Target, a VOC family protein from Actinomycetota: MTQTATPNPVTWFEIHSADPDRTKAFYGSVFGWTFDDSMPGYSMIDLGDGAPIGGGIAHNDNQYPNDAVFLVQVPDVAAALAAVTEHGGSVVAEQQQTPIGLTFGYAANPDGSVFGVWCPPAE

Starting antibody Fv, with heavy (HC) and light (LC) chains each numbered sequentially: VH: EVQLQQSGAEVVRSGASVKLSCTASGFKIKNYTIHWVKQRPEKGLEWIGWIGTDGDTYYVPKFQGKATMTADTSSNTAYLQLSSLTSEDTAVYYCNAMMDVGKHFAEYWGQGTLVTVSA VL: DIVMTQSQKFMSTSVGDRVSITCKASQNIGNLLAWYQQKPGQSPKLMIYSASTRYTGVPDRFTGSGSGTDFTLTISNMQSEDLADYFCQQFYSLPWTFGAGTKLELK

Predicted structure:
């Protein structure tokens, strides 16, 4: 009798840009995206109701490369980052905590491709 | 530019119900978690609960059965219904919108709605 | 539930003073604490989150400090527009709870 583990899902994506206004204009023109800019420094992408994944556009304020990354939802960000290191990846940003308790971090696979991990706050 | 506009003051009889509204401009409520807060001078501020971006709700236990929260994304409006009103429900009620993504945070408050419960 | 205690209900102060308002949590909440300002007839305004981070538009004279259970909001060079109620609030566990508030008054 075998059990299968449920994979940790990709639940979010982010576009990091040195010029978010130009990036929004591009995706708006090419794919019809619209944006909610009410949160300083982060544009929420309106992909319509029922879109399988949501995403945002943020300035790369620490001189990160312009990139687009997926984020994996995990039950424990610190444990996920430790597992990345154990399996030949590297930590790009150690676990951080948001104002209301969400945790997140960024890592790279062995080839150097960057992705994020996050965990919602405890309820 | 960004605003949460709440409905006007209410005077209602004990035992009745009231439905308060909170309309956003300058942002889409579907991207925010909408919270409701009760304020009485002698009791301070109390969270009632919230309605999440997916429509899921949380109610602080003392407000379960008292409060009902809904949202209508097409009108960009959130609602709080209070039932079986008593004098303990006389208060100012605020709506609050929060978004928390990565290191980014935004919070907006409505101006508050006074509910006065009469005998 | 986590109880947030602000031991001083009122504080007398003068323009130009340095004022410190304290808040104590009934258990360790890390840095998941916010400070709010509220003036009569107005909604609360977020001043500080994550214990020490100023919210957008908040003047530099407002400083938050502390972690764990003991937190302080400090106002340097007090201005007349700073006369208000100040509340702490924890975001560590549900239900989120407020302190009872500290009202700043002129001497």
């Amino acid at each position: 009798m075998t059990q299968t583990a449920t994979p940790n899902p990709v639940t979010w994506f982010e576009i990091h840009s040195a010029d978010p206004d130009r990036t929004k204009a591009f995706y708006g023109s090419v794919f019809g995206w619209t944006f909610d800019d009410s949160m300083p420094g982060y544009s929420m992408i309106d992909l319509g109701d029922g879109a399988p994944i949501g995403g945002g556009i943020a300035h790369n304020d620490n001189q990160y490369p312009n990139d687009a990354v997926f984020l994996v939802q995990v039950p424990d960000v610190a444990a996920a980052l430790a597992a990345v290191t154990e399996h030949g990846g590297s930590v790009v940003a150690e676990q951080q905590q948001t104002p209301i308790g969400l945790t997140f971090g960024y890592a790279a696979n062995p080839d150097g491709s960057v992705f994020g991990v996050w965990c919602p706050p405890a309820e | 530019e960004v605003q949460l506009q709440q409905s006007g003051a209410e005077v209602v009889r004990s035992g009745a119900s009231v439905k308060l509204s909170c309309t956003a401009s300058g942002f889409k409520i579907k991207n925010y978690t909408i919270h409701w807060v009760k304020q009485r001078p002698e009791k301070g501020l109390e969270w009632i609960g919230w309605i999440g971006t997916d429509g899921d709700t949380y109610y602080v236990p003392k407000f379960q059965g008292k409060a009902t929260m809904t949202a209508d994304t097409s009108s960009n409006t959130a609602y709080l219904q209070l039932s079986s009103l008593t004098s303990e429900d006389t208060a100012v009620y605020y709506c609050n919108a929060m978004m928390d993504v990565g290191k980014h945070f935004a919070e907006y408050w409505g101006q508050g709605t006074l509910v006065t419960v009469s005998a | 539930d986590i109880v947030m205690t602000q031991s001083q209900k009122f504080m007398s102060t003068s323009v130009g003073d340095r004022v410190s308002i304290t808040c104590k949590a009934s258990q360790n909440i890390g840095n998941l604490l916010a400070w709010y300002q509220q003036k009569p007839g107005q909604s609360p305004k977020l001043m500080i989150y994550s214990a020490s981070t100023r919210y957008t538009g908040v003047p530099d004279r407002f400083t938050g400090s502390g972690s764990g259970t003991d937190f302080t909001l400090t106002i340097s060079n007090m201005q007349s527009e700073d006369l208000a109620d100040y509340f702490c609030q924890q975001f560590y566990s549900l239900p989120w709870t407020f302190g009872a508030g500290t009202k700043l008054e002129l001497k």

All structures and binding effects here come from building and evaluating computer models, not from measurement.

## Trial 1

Problem: HC Gly102 grazes target Thr98 and Phe104, HC Tyr108 hydrogen-bonds to the target's Ser38 backbone, and LC Tyr49 and Phe91 rest on target Pro99 and Ile100, respectively. What follows from HC Gly102Asp and Tyr108Arg with LC Tyr49Asp and Phe91Tyr?

Solution: The variant scores far below the starting design, which remains the current lead. It has no reliable pose, so no contacts explain the result, though three new charges may be hard to accommodate.

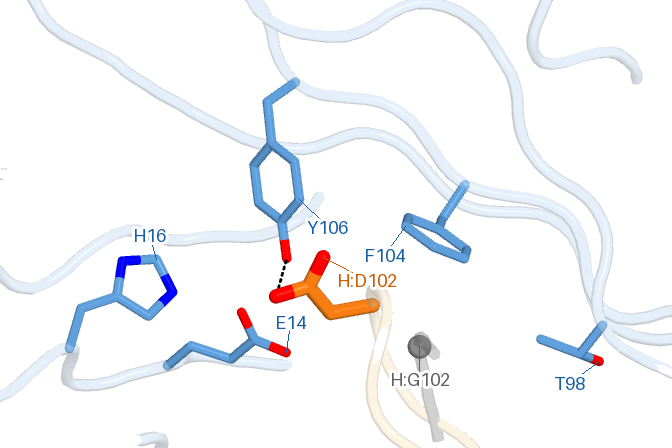
HC Gly102Asp near target Glu14, Thr98 and Phe104, with the old side chain gray, the new orange and target residues blue. Throughout, dashed lines are the polar contacts of just the one model drawn; the discussion ignores those that don't recur across predictions.

## Trial 2

Problem: In CDR-H3, HC Val101 packs against target Met39 and Tyr42, and HC Lys103 forms a salt bridge with target Asp61. How do HC Val101Ala and Lys103Tyr fare?

Solution: The pair is predicted to improve binding and is carried forward. HC Ala101 keeps only the Tyr42 contact, while HC Tyr103 meets target Tyr64, Gln96 and Phe104. Packing a ring on this aromatic surface probably outweighs the lost salt bridge, though neither edit is tested alone.

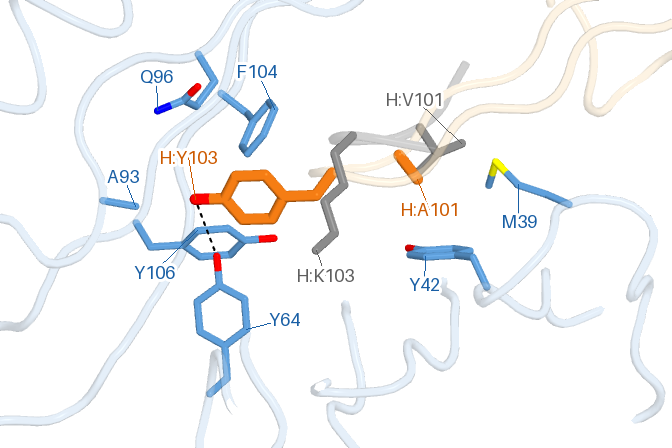
HC Lys103Tyr and Val101Ala with target Tyr42, Tyr64, Gln96 and Phe104.

## Trial 3

Problem: HC Phe27 in CDR-H1 leans on target Ser38, and HC Gly102 skims target Glu14, Thr98, Phe104 and Tyr106. What do HC Phe27Leu and Gly102Pro do?

Solution: This design comes out ahead in the prediction and becomes the current lead. HC Leu27 makes little contact, but HC Pro102 lies against target Phe104 and Tyr106. HC Tyr103 now hydrogen-bonds to target Gln96 and reaches Tyr106. Proline may both add nonpolar surface and stiffen the loop.

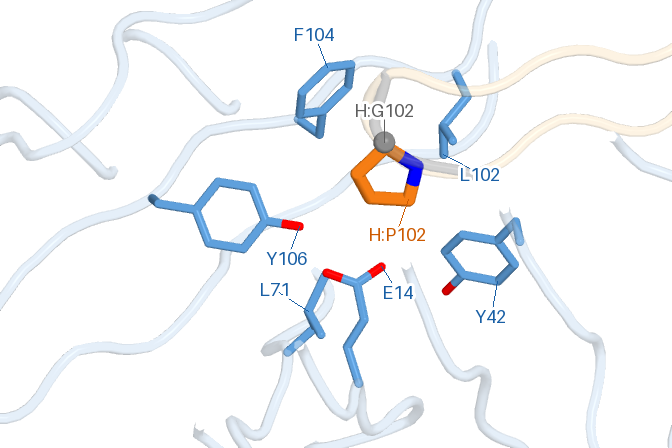
HC Gly102Pro beside target Phe104 and Tyr106.

## Trial 4

Problem: HC Phe105 covers target Pro99 and Ile100, while LC Leu94 only brushes target Glu123. Do HC Phe105Tyr and LC Leu94Tyr matter?

Solution: The variant scores level with the current lead and is not kept. HC Tyr105 covers the same residues, and LC Tyr94 settles against target Glu123. Neither the hydroxyl nor the contact with the target's terminus seems to add much.

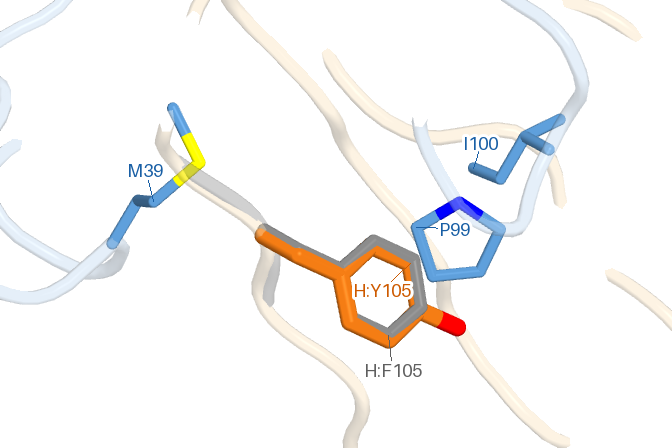
HC Phe105Tyr with target Pro99 and Ile100.

## Trial 5

Problem: HC Met99 packs against target Met39 and Met44, HC Phe105 against target Pro99 and Ile100, and LC Tyr49 and Phe91 against that same proline. What about HC Met99Ala and Phe105Tyr with LC Tyr49Asp and Phe91Leu?

Solution: The set is computed to be favorable, and all four edits enter the current lead. HC Tyr105 and LC Asp49 keep their predecessors' contacts, HC Ala99 and LC Leu91 make little contact, and HC Tyr32 gains target Met44. Smaller side chains may ease crowding, but the contacts do not clearly explain the gain.

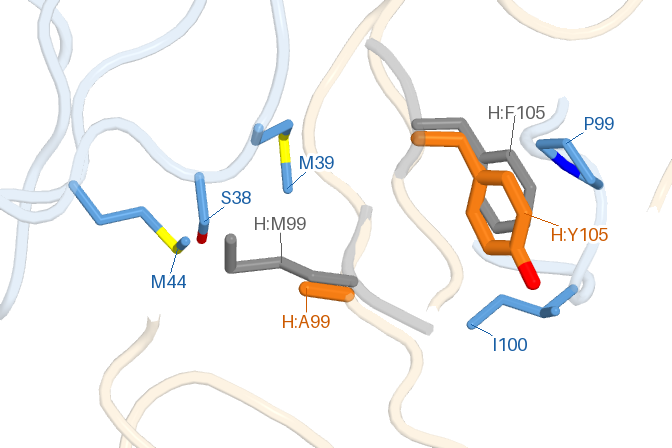
HC Phe105Tyr and Met99Ala with target Met39, Met44, Pro99 and Ile100.

## Trial 6

Problem: HC Leu27 grazes target Asp36 and Ser38. HC Pro102 and Tyr103 share target Phe104 and Tyr106, the tyrosine also bonding to Gln96. HC His104 sits against target Met39, Gly41 and Tyr42. How do HC Leu27Phe, Pro102Val, Tyr103Asn and His104Arg compare?

Solution: They are expected to hurt greatly. HC Phe27 regains target Ser38, HC Val102 adds target Glu14 and Leu71, and HC Arg104 forms a salt bridge with target Asp61. HC Asn103, however, keeps only target Phe104, and CDR-H1 loses packing on target Met44. The new contacts apparently cannot offset such losses.

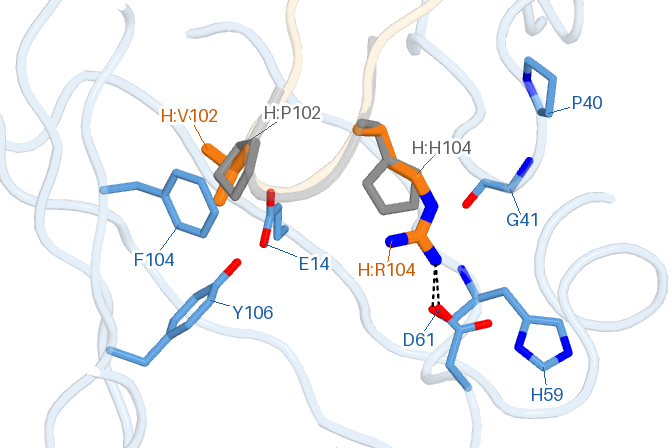
HC His104Arg and Pro102Val with target Glu14, Asp61, Phe104 and Tyr106.

## Trial 7

Problem: HC Tyr32 hydrogen-bonds to target Ser38 and touches Met44. HC Asp100 hydrogen-bonds to target Thr98 and touches Ile100 and Leu102. What is the effect of HC Tyr32Lys and Asp100Tyr?

Solution: The pair is predicted to impair binding severely, and no dependable pose emerges. Both original residues combine a hydrogen bond with packing, a fit that a flexible lysine and a bulky tyrosine may not reproduce.

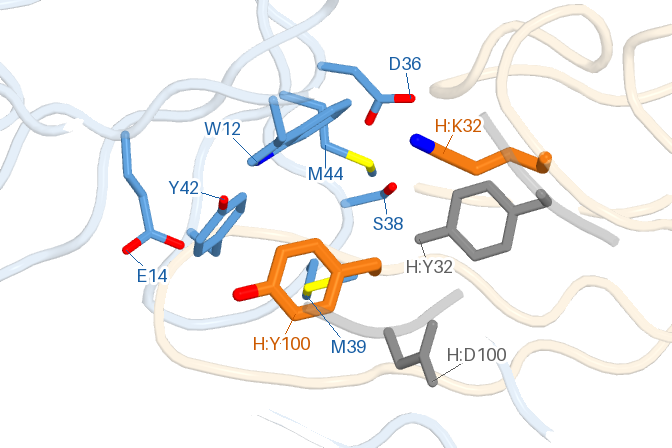
HC Asp100Tyr and Tyr32Lys laid onto the earlier design's pose, near target Ser38, Met39, Tyr42 and Met44.

## Trial 8

Problem: HC Tyr105 lies over target Pro99 and Ile100, and HC Tyr108 bonds to the target's Ser38 backbone. Where do HC Tyr105Trp and Tyr108Lys leave the design?

Solution: It comes out far behind in the prediction, with its placement uncertain. Tryptophan may be too large, or the lost hydrogen bond may matter. Trial 1 also put a positive charge at HC 108, but neither trial isolates it.

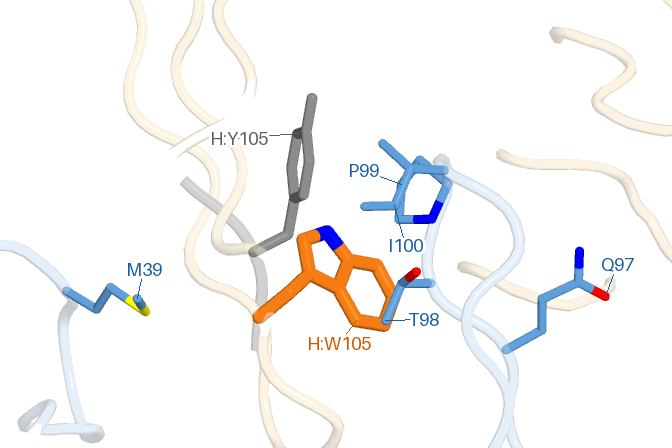
HC Tyr105Trp by target Pro99 and Ile100.

## Trial 9

Problem: HC Ala101 touches target Tyr42, HC Pro102 and Tyr103 cover target Phe104 and Tyr106, and HC Tyr105 covers target Pro99 and Ile100. What happens with HC Ala101Val, Pro102Glu, Tyr103Asn and Tyr105Phe?

Solution: The combination is computed to be strongly unfavorable. HC Val101 adds target Trp12 and Met39, but HC Phe105 loses target Ile100, and HC Asn103 loses target Gln96 and Tyr106. HC Glu102 lands near target Glu14, so repulsion probably compounds the lost packing.

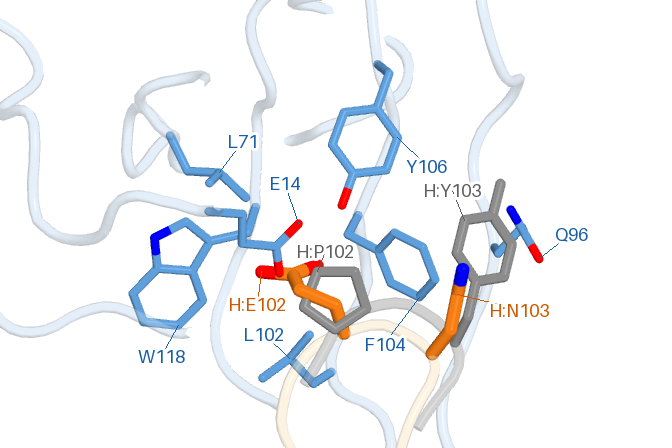
HC Pro102Glu and Tyr103Asn with target Glu14, Gln96, Phe104 and Tyr106.

## Trial 10

Problem: HC Lys28 makes a backbone hydrogen bond to target Asp36 and a salt bridge with Asp46, and HC Tyr105 rests on target Pro99 and Ile100. HC Gly26 skims target Asp36 and Ser38, and LC Ser50 skims target Thr98 and Pro99. How do HC Gly26Arg, Lys28Pro and Tyr105Gly with LC Ser50Gly fare?

Solution: They score far below the current lead and yield no trustworthy pose. Proline has neither a charge nor a backbone NH, and glycine has no ring to pack, so two anchors may vanish together.

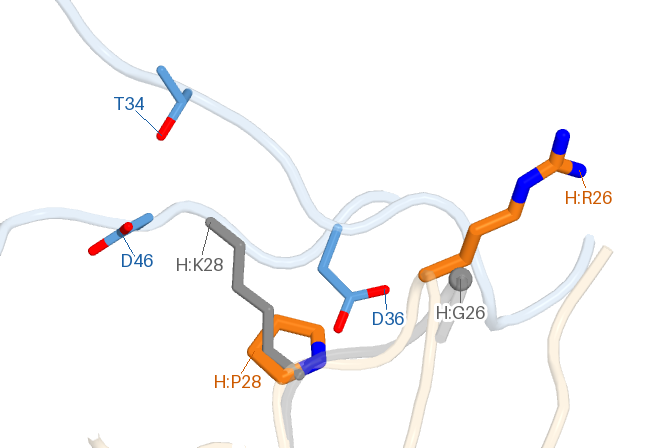
HC Lys28Pro and Gly26Arg laid onto the earlier design's pose, beside target Thr34, Asp36 and Asp46.

## Trial 11

Problem: HC Leu27 brushes target Asp36 and Ser38, HC Thr33 has no lasting contact, HC Ala99 grazes target Met39, and HC Pro102 meets target Phe104 and Tyr106. What do HC Leu27Phe, Thr33Asp, Ala99Met and Pro102Ile bring?

Solution: Predicted binding is greatly impaired, and without a settled pose the cause is unclear. Two edits restore residues that earlier leads tolerated, so suspicion falls on the new aspartate or the branched isoleucine.

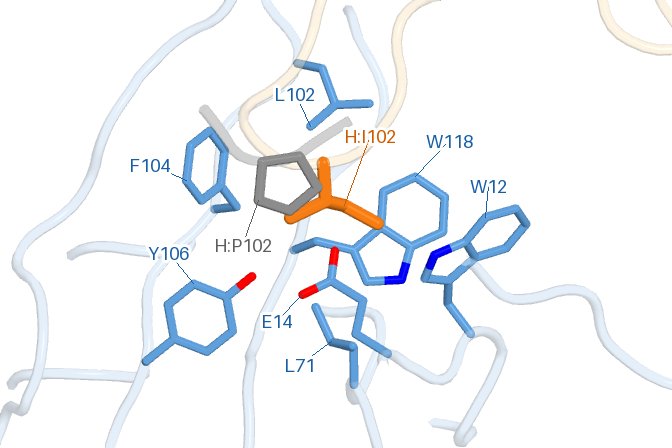
HC Pro102Ile among target Leu71, Phe104 and Tyr106.

## Trial 12

Problem: HC Asn31 hydrogen-bonds to target Asp36 and touches Met44, and LC Leu32 packs against target Gln97 and Pro99. HC Gly26 lightly touches target Asp36 and Ser38, as LC Leu91 does target Pro99 and Ile100. What comes of HC Gly26Ser and Asn31Tyr with LC Leu32His and Leu91Glu?

Solution: These edits are expected to hurt. HC Tyr31 trades the hydrogen bond to target Asp36 for one to the Ile45 backbone, while the other three new residues make little contact. Polar replacements for the LC leucines probably suit the nonpolar surface at target Pro99 poorly.

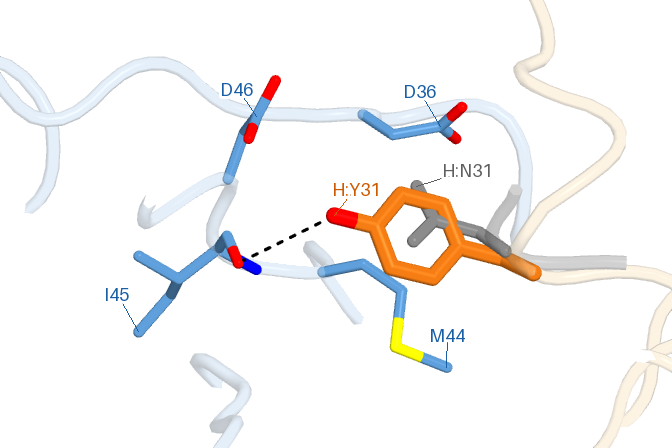
HC Asn31Tyr with target Asp36, Met44 and Ile45.

## Trial 13

Problem: HC Tyr103 bonds to target Gln96 and packs against Phe104 and Tyr106, while LC Asp49 touches target Pro99. What is the result of HC Tyr103Gly and LC Asp49Tyr?

Solution: The variant falls far behind in the prediction. LC Tyr49 still meets target Pro99, as in earlier leads, but HC Gly103 only skims target Thr98 and Phe104. The missing ring at HC 103 is the likelier cause.

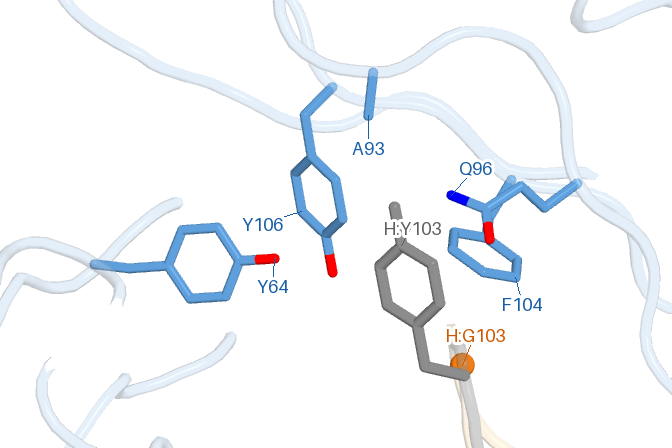
HC Tyr103Gly near target Gln96, Phe104 and Tyr106.

## Trial 14

Problem: HC Tyr103 engages target Gln96, Phe104 and Tyr106, and HC Tyr105 engages target Pro99 and Ile100. How do HC Tyr103Leu and Tyr105Ser compare?

Solution: The pair is computed to be highly unfavorable. HC Leu103 reaches target Tyr64 and Phe104 but loses Gln96 and Tyr106, and HC Ser105 keeps only target Pro99. Nonpolar character alone may not be enough at HC 103, though the small serine could share the blame.

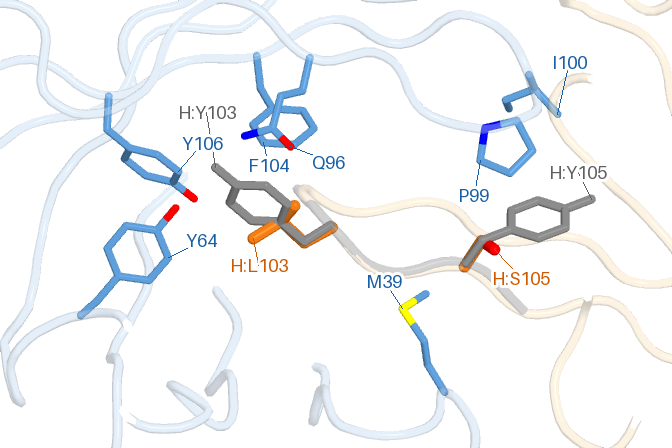
HC Tyr103Leu and Tyr105Ser with target Tyr64, Pro99, Ile100 and Phe104.

## Trial 15

Problem: HC Tyr103 contacts target Gln96, Phe104 and Tyr106. HC His104 rests against target Met39, Gly41 and Tyr42, bonding to the Gly41 backbone. What do HC Tyr103Arg and His104Gln do?

Solution: They score far below the current lead. HC Arg103 lies along target Glu14, Tyr64, Phe104 and Tyr106 but loses Gln96. HC Gln104 keeps target Tyr42, shifts its bond to the Pro40 backbone and loses Met39. Flexible chains seem to be poor substitutes for these rings.

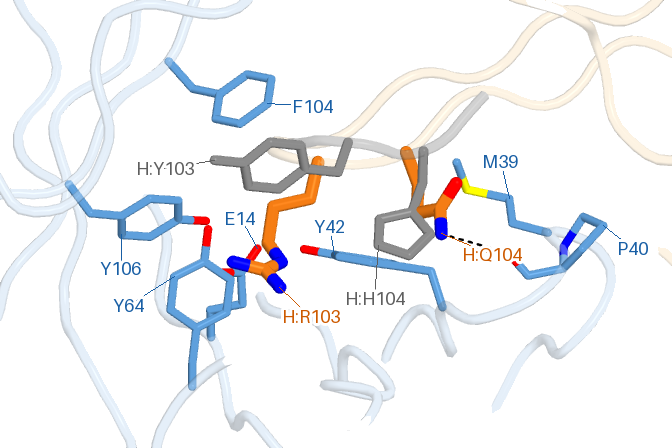
HC Tyr103Arg and His104Gln with target Glu14, Pro40, Tyr42, Phe104 and Tyr106.

## What the target wants

The best design, from trial 5, scores far above the start and has a confidently predicted interface. It carries HC Phe27Leu, Met99Ala, Val101Ala, Gly102Pro, Lys103Tyr and Phe105Tyr, plus LC Tyr49Asp and Phe91Leu.

Final sequence: VH: EVQLQQSGAEVVRSGASVKLSCTASGLKIKNYTIHWVKQRPEKGLEWIGWIGTDGDTYYVPKFQGKATMTADTSSNTAYLQLSSLTSEDTAVYYCNAMADAPYHYAEYWGQGTLVTVSA VL: DIVMTQSQKFMSTSVGDRVSITCKASQNIGNLLAWYQQKPGQSPKLMIDSASTRYTGVPDRFTGSGSGTDFTLTISNMQSEDLADYFCQQLYSLPWTFGAGTKLELK

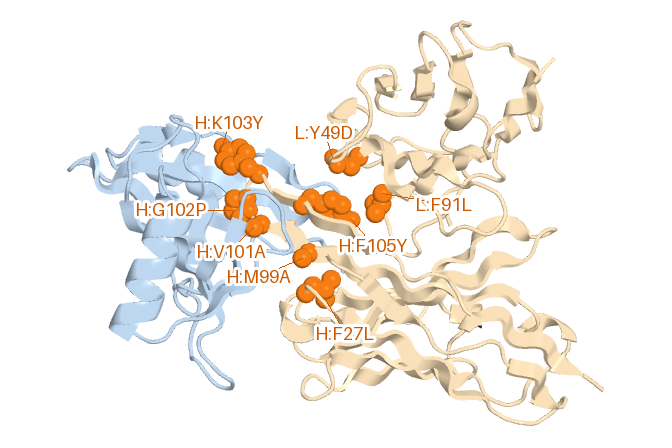
The final complex, with the target pale blue, the binder pale orange and side chains that differ from the start as orange spheres.

Since edits come in groups, individual preferences are inferred. The predictions favor a ring-rich CDR-H3: proline at HC 102 and tyrosine at HC 103 against target Phe104 and Tyr106, with the tyrosine also bonding to Gln96. They favor histidine at HC 104 against target Met39 and Tyr42, and tyrosine or phenylalanine at HC 105 over target Pro99 and Ile100. That nonpolar loop also meets LC Leu32 and Trp96. Alanine suffices at HC 99 and 101.

The favored designs keep their polar anchors: HC Lys28 and Lys30 to target Asp46, HC Asn31 to target Asp36, HC Tyr32 and Tyr108 to target Ser38, and HC Asp100 to target Thr98. The predictions argue against an acid at HC 102 near target Glu14, a nonaromatic residue at HC 103 or 105, and giving up a fitted ring for a salt bridge.